The target is a putative minor capsid protein from Macrococcus canis, possibly a single domain of it.

Target sequence: MTQLPLSFLIHEMEYHEFYGSDSWDTDLYRDPVTVKNIRFDETTVYSKDLTERKIVANGVVFVDGFHSTPILDYKEESKVYINGKKYIIVKVIPCYQPQSNTIHHYELEVV

Starting minibinder sequence: HILSAEETQELIASVRYNIDFAKSLAAKGDVGPEMRRKLNELYVALEKIEREVEAADEVSEELKQAYFELWVLLSRLHRRYREANQ

Computed backbone of the complex, before any changes:
Amino acid sequence: MTQLPLSFLIHEMEYHEFYGSDSWDTDLYRDPVTVKNIRFDETTVYSKDLTERKIVANGVVFVDGFHSTPILDYKEESKVYINGKKYIIVKVIPCYQPQSNTIHHYELEVV
Amino acid sequence: HILSAEETQELIASVRYNIDFAKSLAAKGDVGPEMRRKLNELYVALEKIEREVEAADEVSEELKQAYFELWVLLSRLHRRYREANQ
């Protein structure tokens, strides 16, 4: 499976990893990390429910295992900023290379 | 290299043909050896188109969007095949 060409990876995001809540129920985030050479596709994502389609996300971030830097172990509930707009990661989809457990890319569904 | 309008339209037609092929494979749900062969055909087609896209100084937005659609479809088919054959 070929990687997404670098010329398609024109976006950056500021990734703030969620790692829990404190005793006051305040969400805790790690220091931000700039992830370069990503693609943000602002599109409606629907559930796979056979009987009912529900909107589950408003965009997908493609993080390429070769071109994007850094490659992180992305977490649900983390917040990201893309073009100054805040999104929350609701699903992390790791996509592996055909013949290994090496990451080919991530798809991060965001709202 | 500068793609002519005719060359651009030929590439778009090729991408859309492969999009239709990938969609038909998605609808069938096959995950066996025949599907592996068809995925390899799509890999080869995607690589050929990528070389043309990478070699061009400018690429139309229509061609970029069509290529991305094919790439996403192939990524989805690949993931389904891998999950079924682990």

All structures and outcomes described here are model predictions, and none has been tested experimentally.

The first candidate combines E50D and E54K in the binder's second helix, and predicted binding is essentially unaffected. Glu50 only grazes the target's Thr2, Gln3 and Pro5, while the shorter aspartate settles against Thr2. Lys54 lies against Pro5 as the glutamate did, which suggests that this contact depends little on charge. The binder's Tyr67 gains a hydrogen bond to Thr2, to no net advantage, and the starting design remains the current lead.

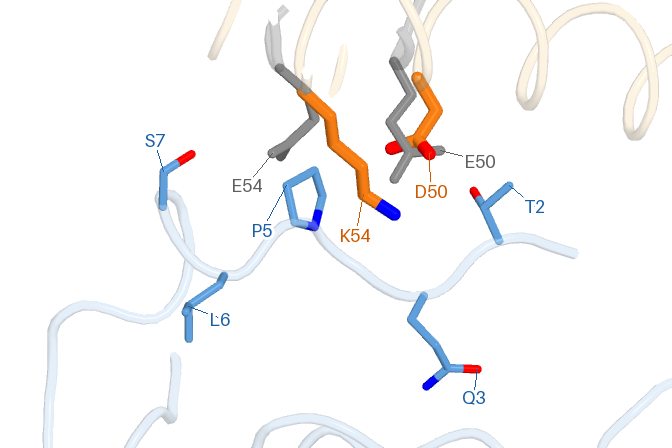
E50D and E54K near the target's Thr2, Gln3 and Pro5, with old side chains in gray, new ones in orange and target residues in blue. Only one of the repeated predictions is pictured each time, with dashes for its possible hydrogen bonds; only those that persist from model to model count as bonds in the text.

The E50Y variant's affinity is estimated to be close to that of the current lead. The tyrosine rests against the target's Thr2 and Pro5, making fuller contact than the glutamate, yet this added surface appears to contribute little. Glu50 is retained.

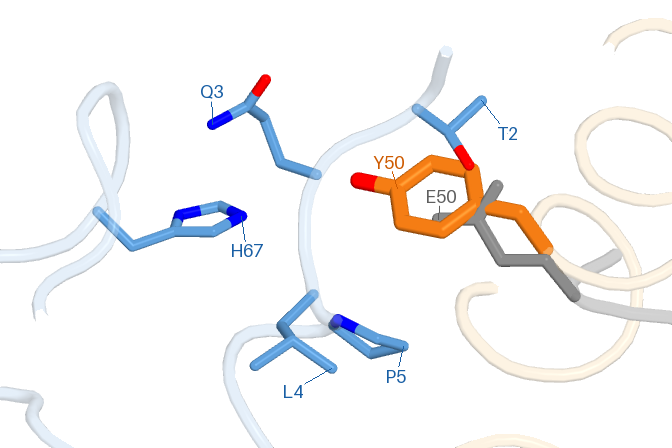
E50Y beside target residues Thr2 to Pro5 and His67.

Owing to S75W, in the third helix, the modelled complex strengthens. Ser75 touches the target's Met1 and hydrogen-bonds to His105. Tryptophan gives up that bond but lies against Met1, His104 and His105, while the binder's Trp71 and Leu74 lose contact with Met1. The broad indole ring probably covers the histidines well enough to outweigh these losses. This candidate becomes the current lead.

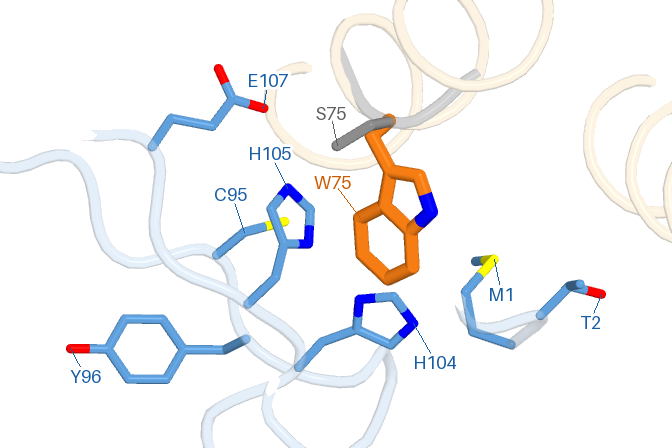
S75W with the target's Met1, His104, His105 and their neighbors.

With E54F and R82H together, predicted binding suffers. Phe54 simply preserves the contact with the target's Pro5. Arg82, near the end of the third helix, lies along Tyr96 and hydrogen-bonds to Asn101 and to the backbone of Gln97, Pro98 and Ser100 in a target loop. The shorter histidine keeps only the Tyr96 contact. Losing those bonds is the likelier cause, although the pairing prevents a firm attribution, and neither mutation is kept.

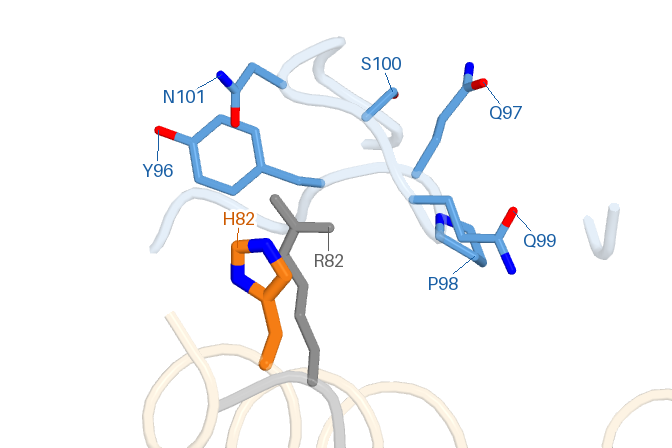
R82H beside the target segment from Tyr96 to Asn101.

The affinity of the R36S and W75H variant is estimated to be far below that of the current lead. No reliable binding arrangement emerges, so only the former contacts can be examined. Arg36, in the second helix, merely brushes the target's Gln99, whereas Trp75 covers Met1, His104 and His105. A smaller, more polar ring at position 75 may replace that surface poorly, but a contribution from R36S cannot be excluded. Both are discarded.

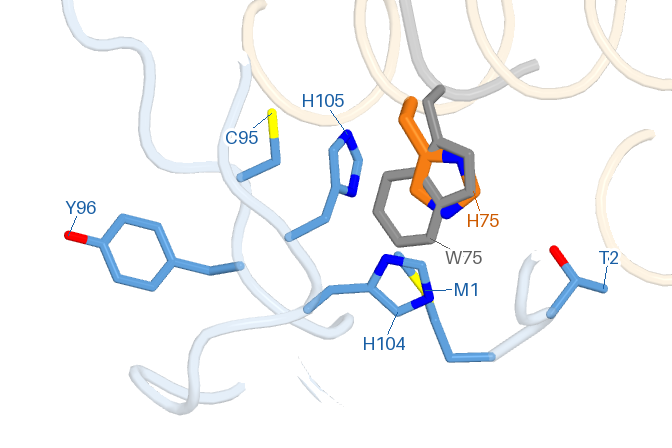
W75H with target residues including Met1, His104 and His105.

W71E weakens the predicted complex severely. Trp71, in the middle of the third helix, sits against the target's Leu4, Phe62 and His105 and donates a hydrogen bond to the Thr2 backbone. The model cannot place the mutant with confidence. Glutamate removes a large ring and introduces a charge into a mostly nonpolar site, either of which could be costly, and the tryptophan stays.

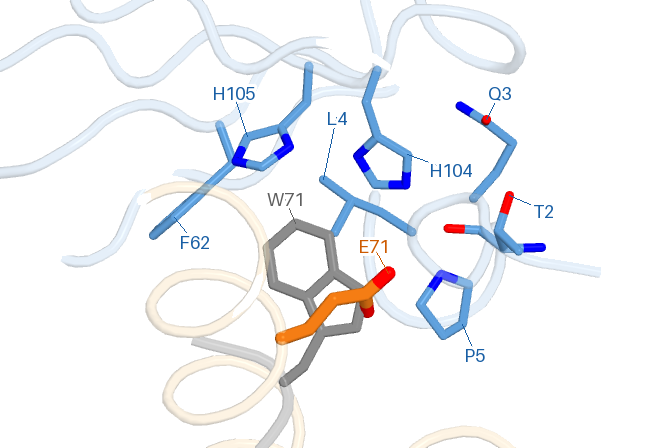
W71E amid target residues including Thr2, Leu4, Phe62 and His105.

In the case of R82K, computed binding declines. The docking is again too uncertain for new contacts to be assigned. Lysine preserves the positive charge but lacks the flat guanidinium group with which arginine bonds to the target loop from Gln97 to Asn101. Read alongside the histidine variant, this suggests that the arrangement of hydrogen-bond donors matters beyond charge alone. Arg82 is retained.

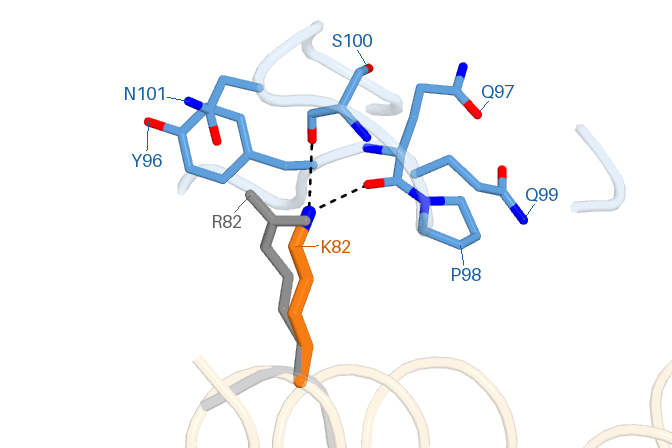
R82K next to target residues Tyr96 to Asn101.

The variant carrying E47F and E54Y has a lower estimated affinity than the current lead. Of the original second-helix glutamates, Glu47 makes only marginal contact with the target's Thr2, and Glu54 lies against Pro5. The aromatic replacements yield no dependable model of the complex, so the contacts do not explain the loss. Neither is carried forward.

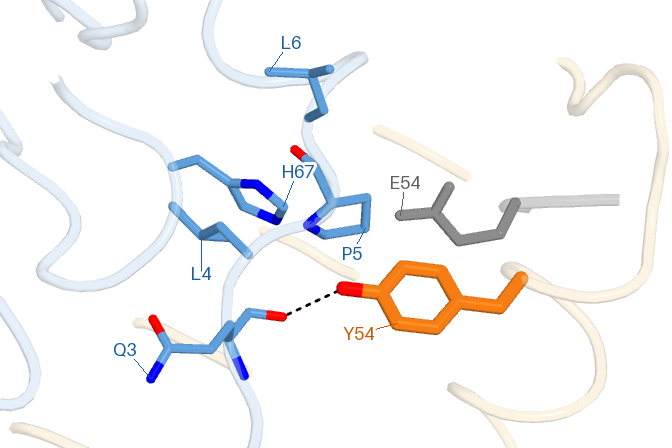
E54Y near target residues Gln3 to Leu6 and His67.

As a result of Y43F, the complex is predicted to strengthen. Tyr43, in the second helix, touches the target's Met1, whereas phenylalanine meets Thr2 and Pro98. Removing the hydroxyl may let the ring settle against the nonpolar proline without burying a polar group. The candidate, which also carries S75W, becomes the current lead.

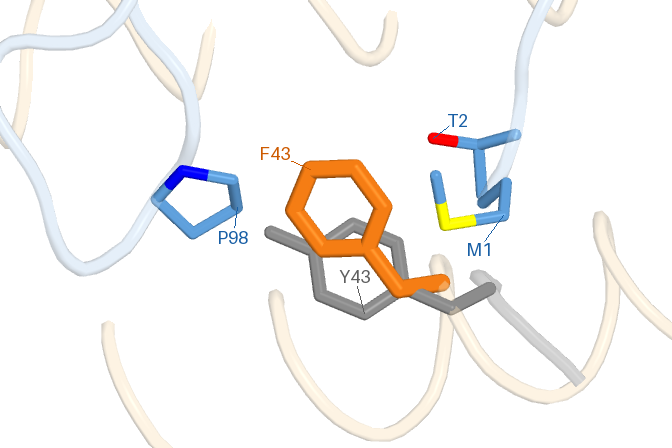
Y43F with the target's Met1, Thr2 and Pro98.

With V53I and K64A, predicted binding improves greatly. Val53 in the second helix and Lys64 in the third both contact the target's Phe8 beforehand. Afterwards, Ile53 has no consistent target partner and Ala64 only skims Phe8, but the binder as a whole has shifted. Its first helix gains contacts: Glu7 meets the target's Ser7, and Glu10 lies against Pro5 and hydrogen-bonds to the Leu6 backbone. In the second helix, Phe43 and Leu46 leave Thr2, and Glu54 leaves Pro5.

The gain therefore seems to come from the new placement. Trimming the lysine may make room for it, and isoleucine may alter how the helices fit together, but neither is tested alone. Both enter the current lead.

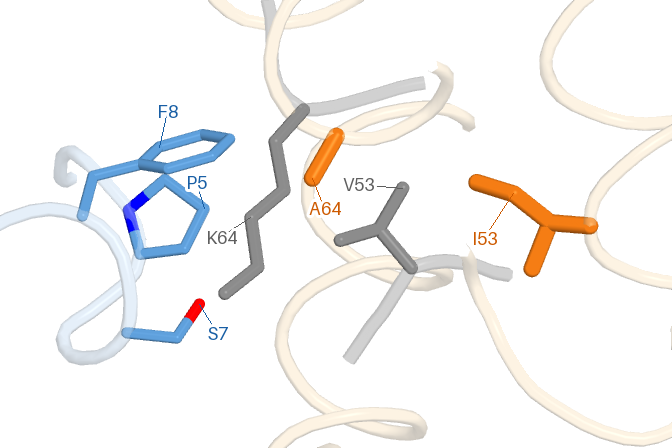
K64A and V53I with the target's Pro5, Ser7 and Phe8.

The R76E variant's affinity is estimated to fall below that of the current lead. Arg76, in the third helix, rests against Glu107 on a target strand and forms a salt bridge with it. Glutamate pairs with the target's Lys48 instead, and small contact changes appear elsewhere. The new bridge apparently fails to compensate, perhaps because it leaves a negative charge near Glu107. Arg76 is kept.

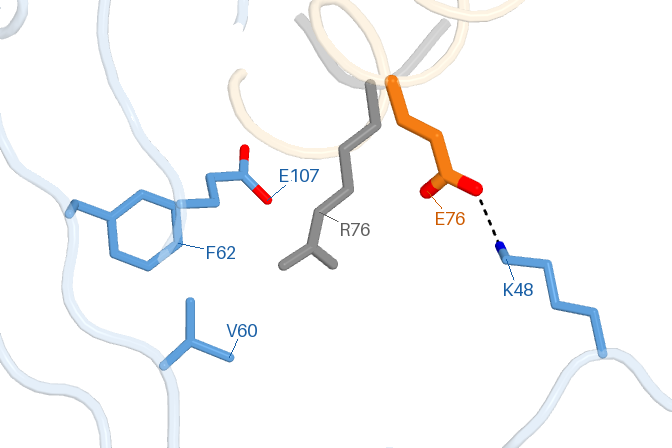
R76E with the target's Lys48, Val60, Phe62 and Glu107.

R80Q, further along the same helix, weakens the modelled complex. Neither arginine nor glutamine makes lasting contact with the target here, so any effect is presumably indirect. Among several small rearrangements, the salt bridge from the binder's Arg76 to the target's Glu107 disappears. Arg80 may help position its neighbor or sustain a favorable local charge, and it is left in place.

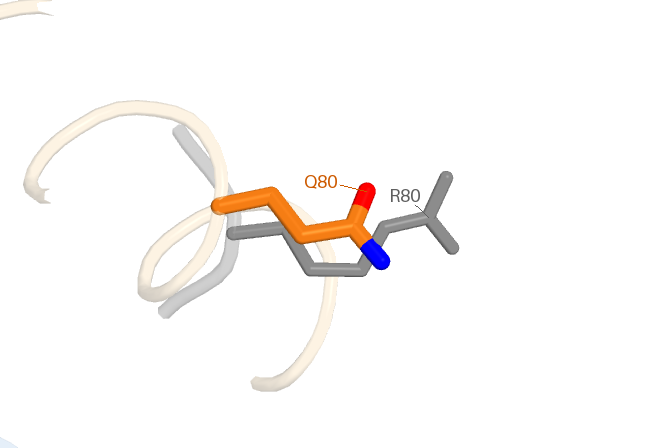
R80Q, with no target residue close enough to be drawn.

On introducing F68Y, predicted binding suffers. Phe68, in the third helix, nestles among the target's Leu4, Phe8, Arg39, Asp41 and Phe62. Tyrosine adds a hydrogen bond to Asp41 but loses Phe62, which the binder's Trp71 now touches. Accommodating the hydroxyl plausibly costs more in fit and shed water than the bond returns. The mutation is dropped.

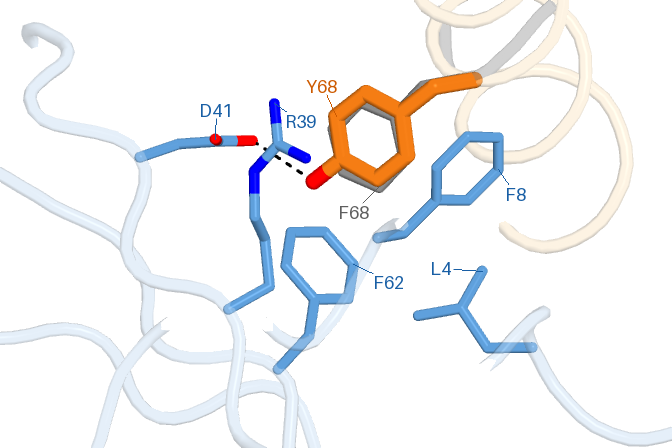
F68Y among the target's Leu4, Phe8, Arg39, Asp41 and Phe62.

For the W75F and R76E variant, estimated affinity is far lower than for the current lead. Glu76 again trades the target's Glu107 for Lys48. Phe75 keeps His104 and His105 and touches Met1 and Cys95, but loses the Pro98 contact that tryptophan makes in the shifted complex. The binder's Arg82 also loses its bond to the Gln97 backbone. Because R76E alone is less damaging, the smaller ring probably adds a cost of its own. Neither mutation is adopted.

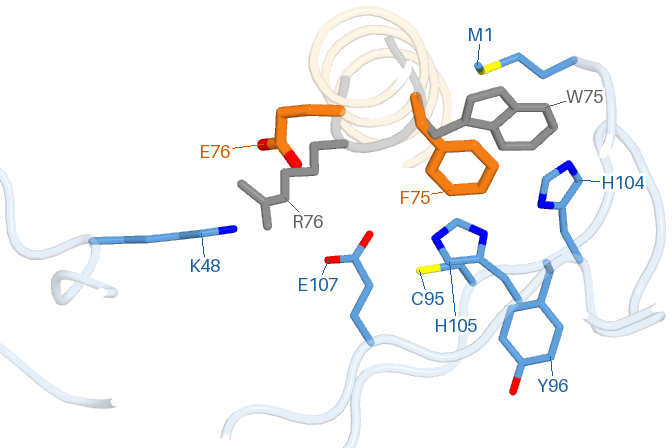
W75F and R76E with target residues including Lys48, His104, His105 and Glu107.

Owing to Q65F, the predicted complex becomes much weaker. Gln65, early in the third helix, hydrogen-bonds to the target's Arg39. Phenylalanine cannot make that bond and only grazes the arginine. In the binder's first helix, Glu10 also loses a hydrogen bond to His67 and Leu11 leaves Pro5. The site appears to need a polar partner for Arg39, and glutamine is retained.

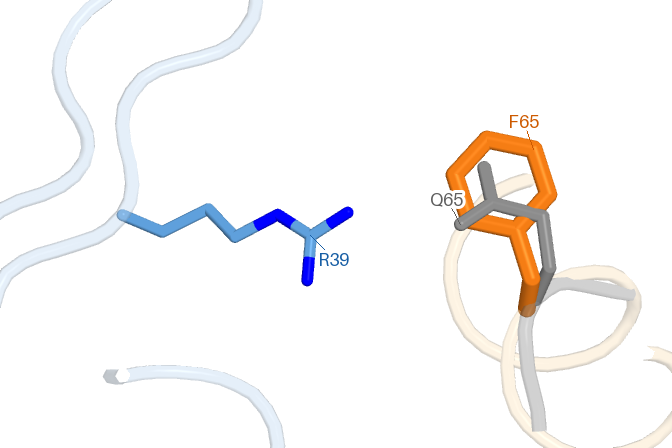
Q65F beside the target's Arg39.

With V72I, computed binding deteriorates sharply. Both valine and isoleucine at this third-helix position contact the target's Phe62, and the minor changes elsewhere resemble those in milder cases. The contacts thus do not explain the size of the loss, although a close fit with no room for another carbon is one possibility. Val72 stays.

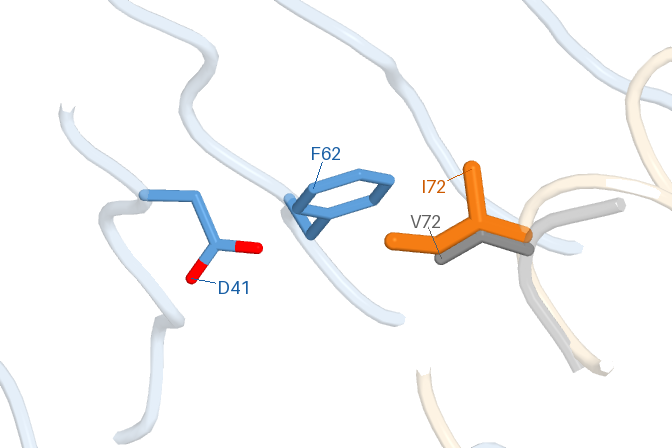
V72I near the target's Asp41 and Phe62.

The W71F variant's affinity is estimated to be lower than that of the current lead. Trp71 now lies against the target's Leu4, His104 and His105. Phenylalanine keeps Leu4 and His104 and gains Gln3 and Phe62, but loses His105. Elsewhere, the binder's Ser14 and Arg79 gain hydrogen bonds to the target backbone, while Glu10 loses its bonds to Leu6 and His67. The loss is milder than with glutamate in the earlier lead, suggesting that a smaller aromatic ring partly fills the role of the indole. Tryptophan is kept.

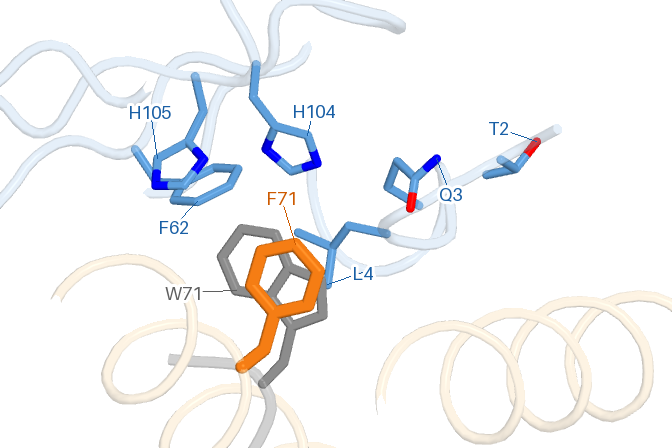
W71F with target residues including Leu4, Phe62, His104 and His105.

The best design overall carries Y43F, V53I, K64A and S75W. It is predicted to bind far better than the starting design, and its interface is modelled with confidence.

Final sequence: HILSAEETQELIASVRYNIDFAKSLAAKGDVGPEMRRKLNELFVALEKIEREIEAADEVSEELAQAYFELWVLLWRLHRRYREANQ

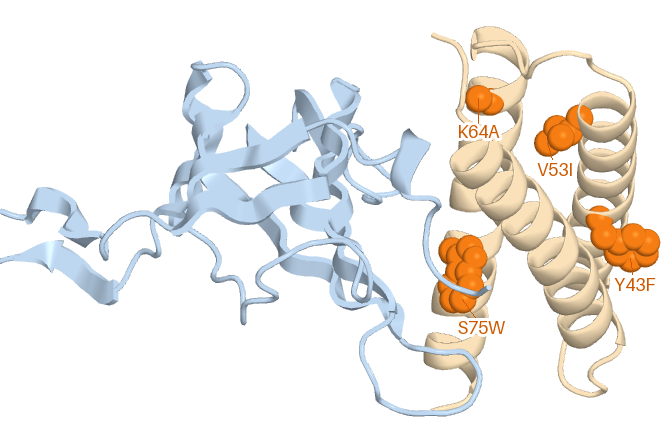
The final complex, with the target in pale blue, the binder in pale orange and side chains that differ from the start as orange spheres.

Against this target, the predictions favor a binder whose third helix carries a closely fitted nonpolar core. They prefer phenylalanine at position 68, among the target's Leu4, Phe8 and Phe62, valine at 72 against Phe62, and tryptophans at 71 and 75 over His104 and His105. Around this core they favor specific polar side chains: Gln65 for the target's Arg39, Arg76 for Glu107, and Arg82 for the loop from Gln97 to Asn101. Arg79 also pairs with Glu107, though it is never varied, and Arg80 appears to help indirectly.

The preferred placement, reached with Ile53 and Ala64 together, lays the first helix along the target's N-terminal segment, where the binder's Glu10 bonds to the Leu6 backbone and His67. Phenylalanine is favored over tyrosine at position 43, at least before that shift, while the changes at position 50 bring no gain. The predictions disfavor shrinking the tryptophans, enlarging Val72, adding a hydroxyl to Phe68, placing a negative charge at 71 or 76, and replacing the hydrogen-bonding groups of Gln65 or Arg82.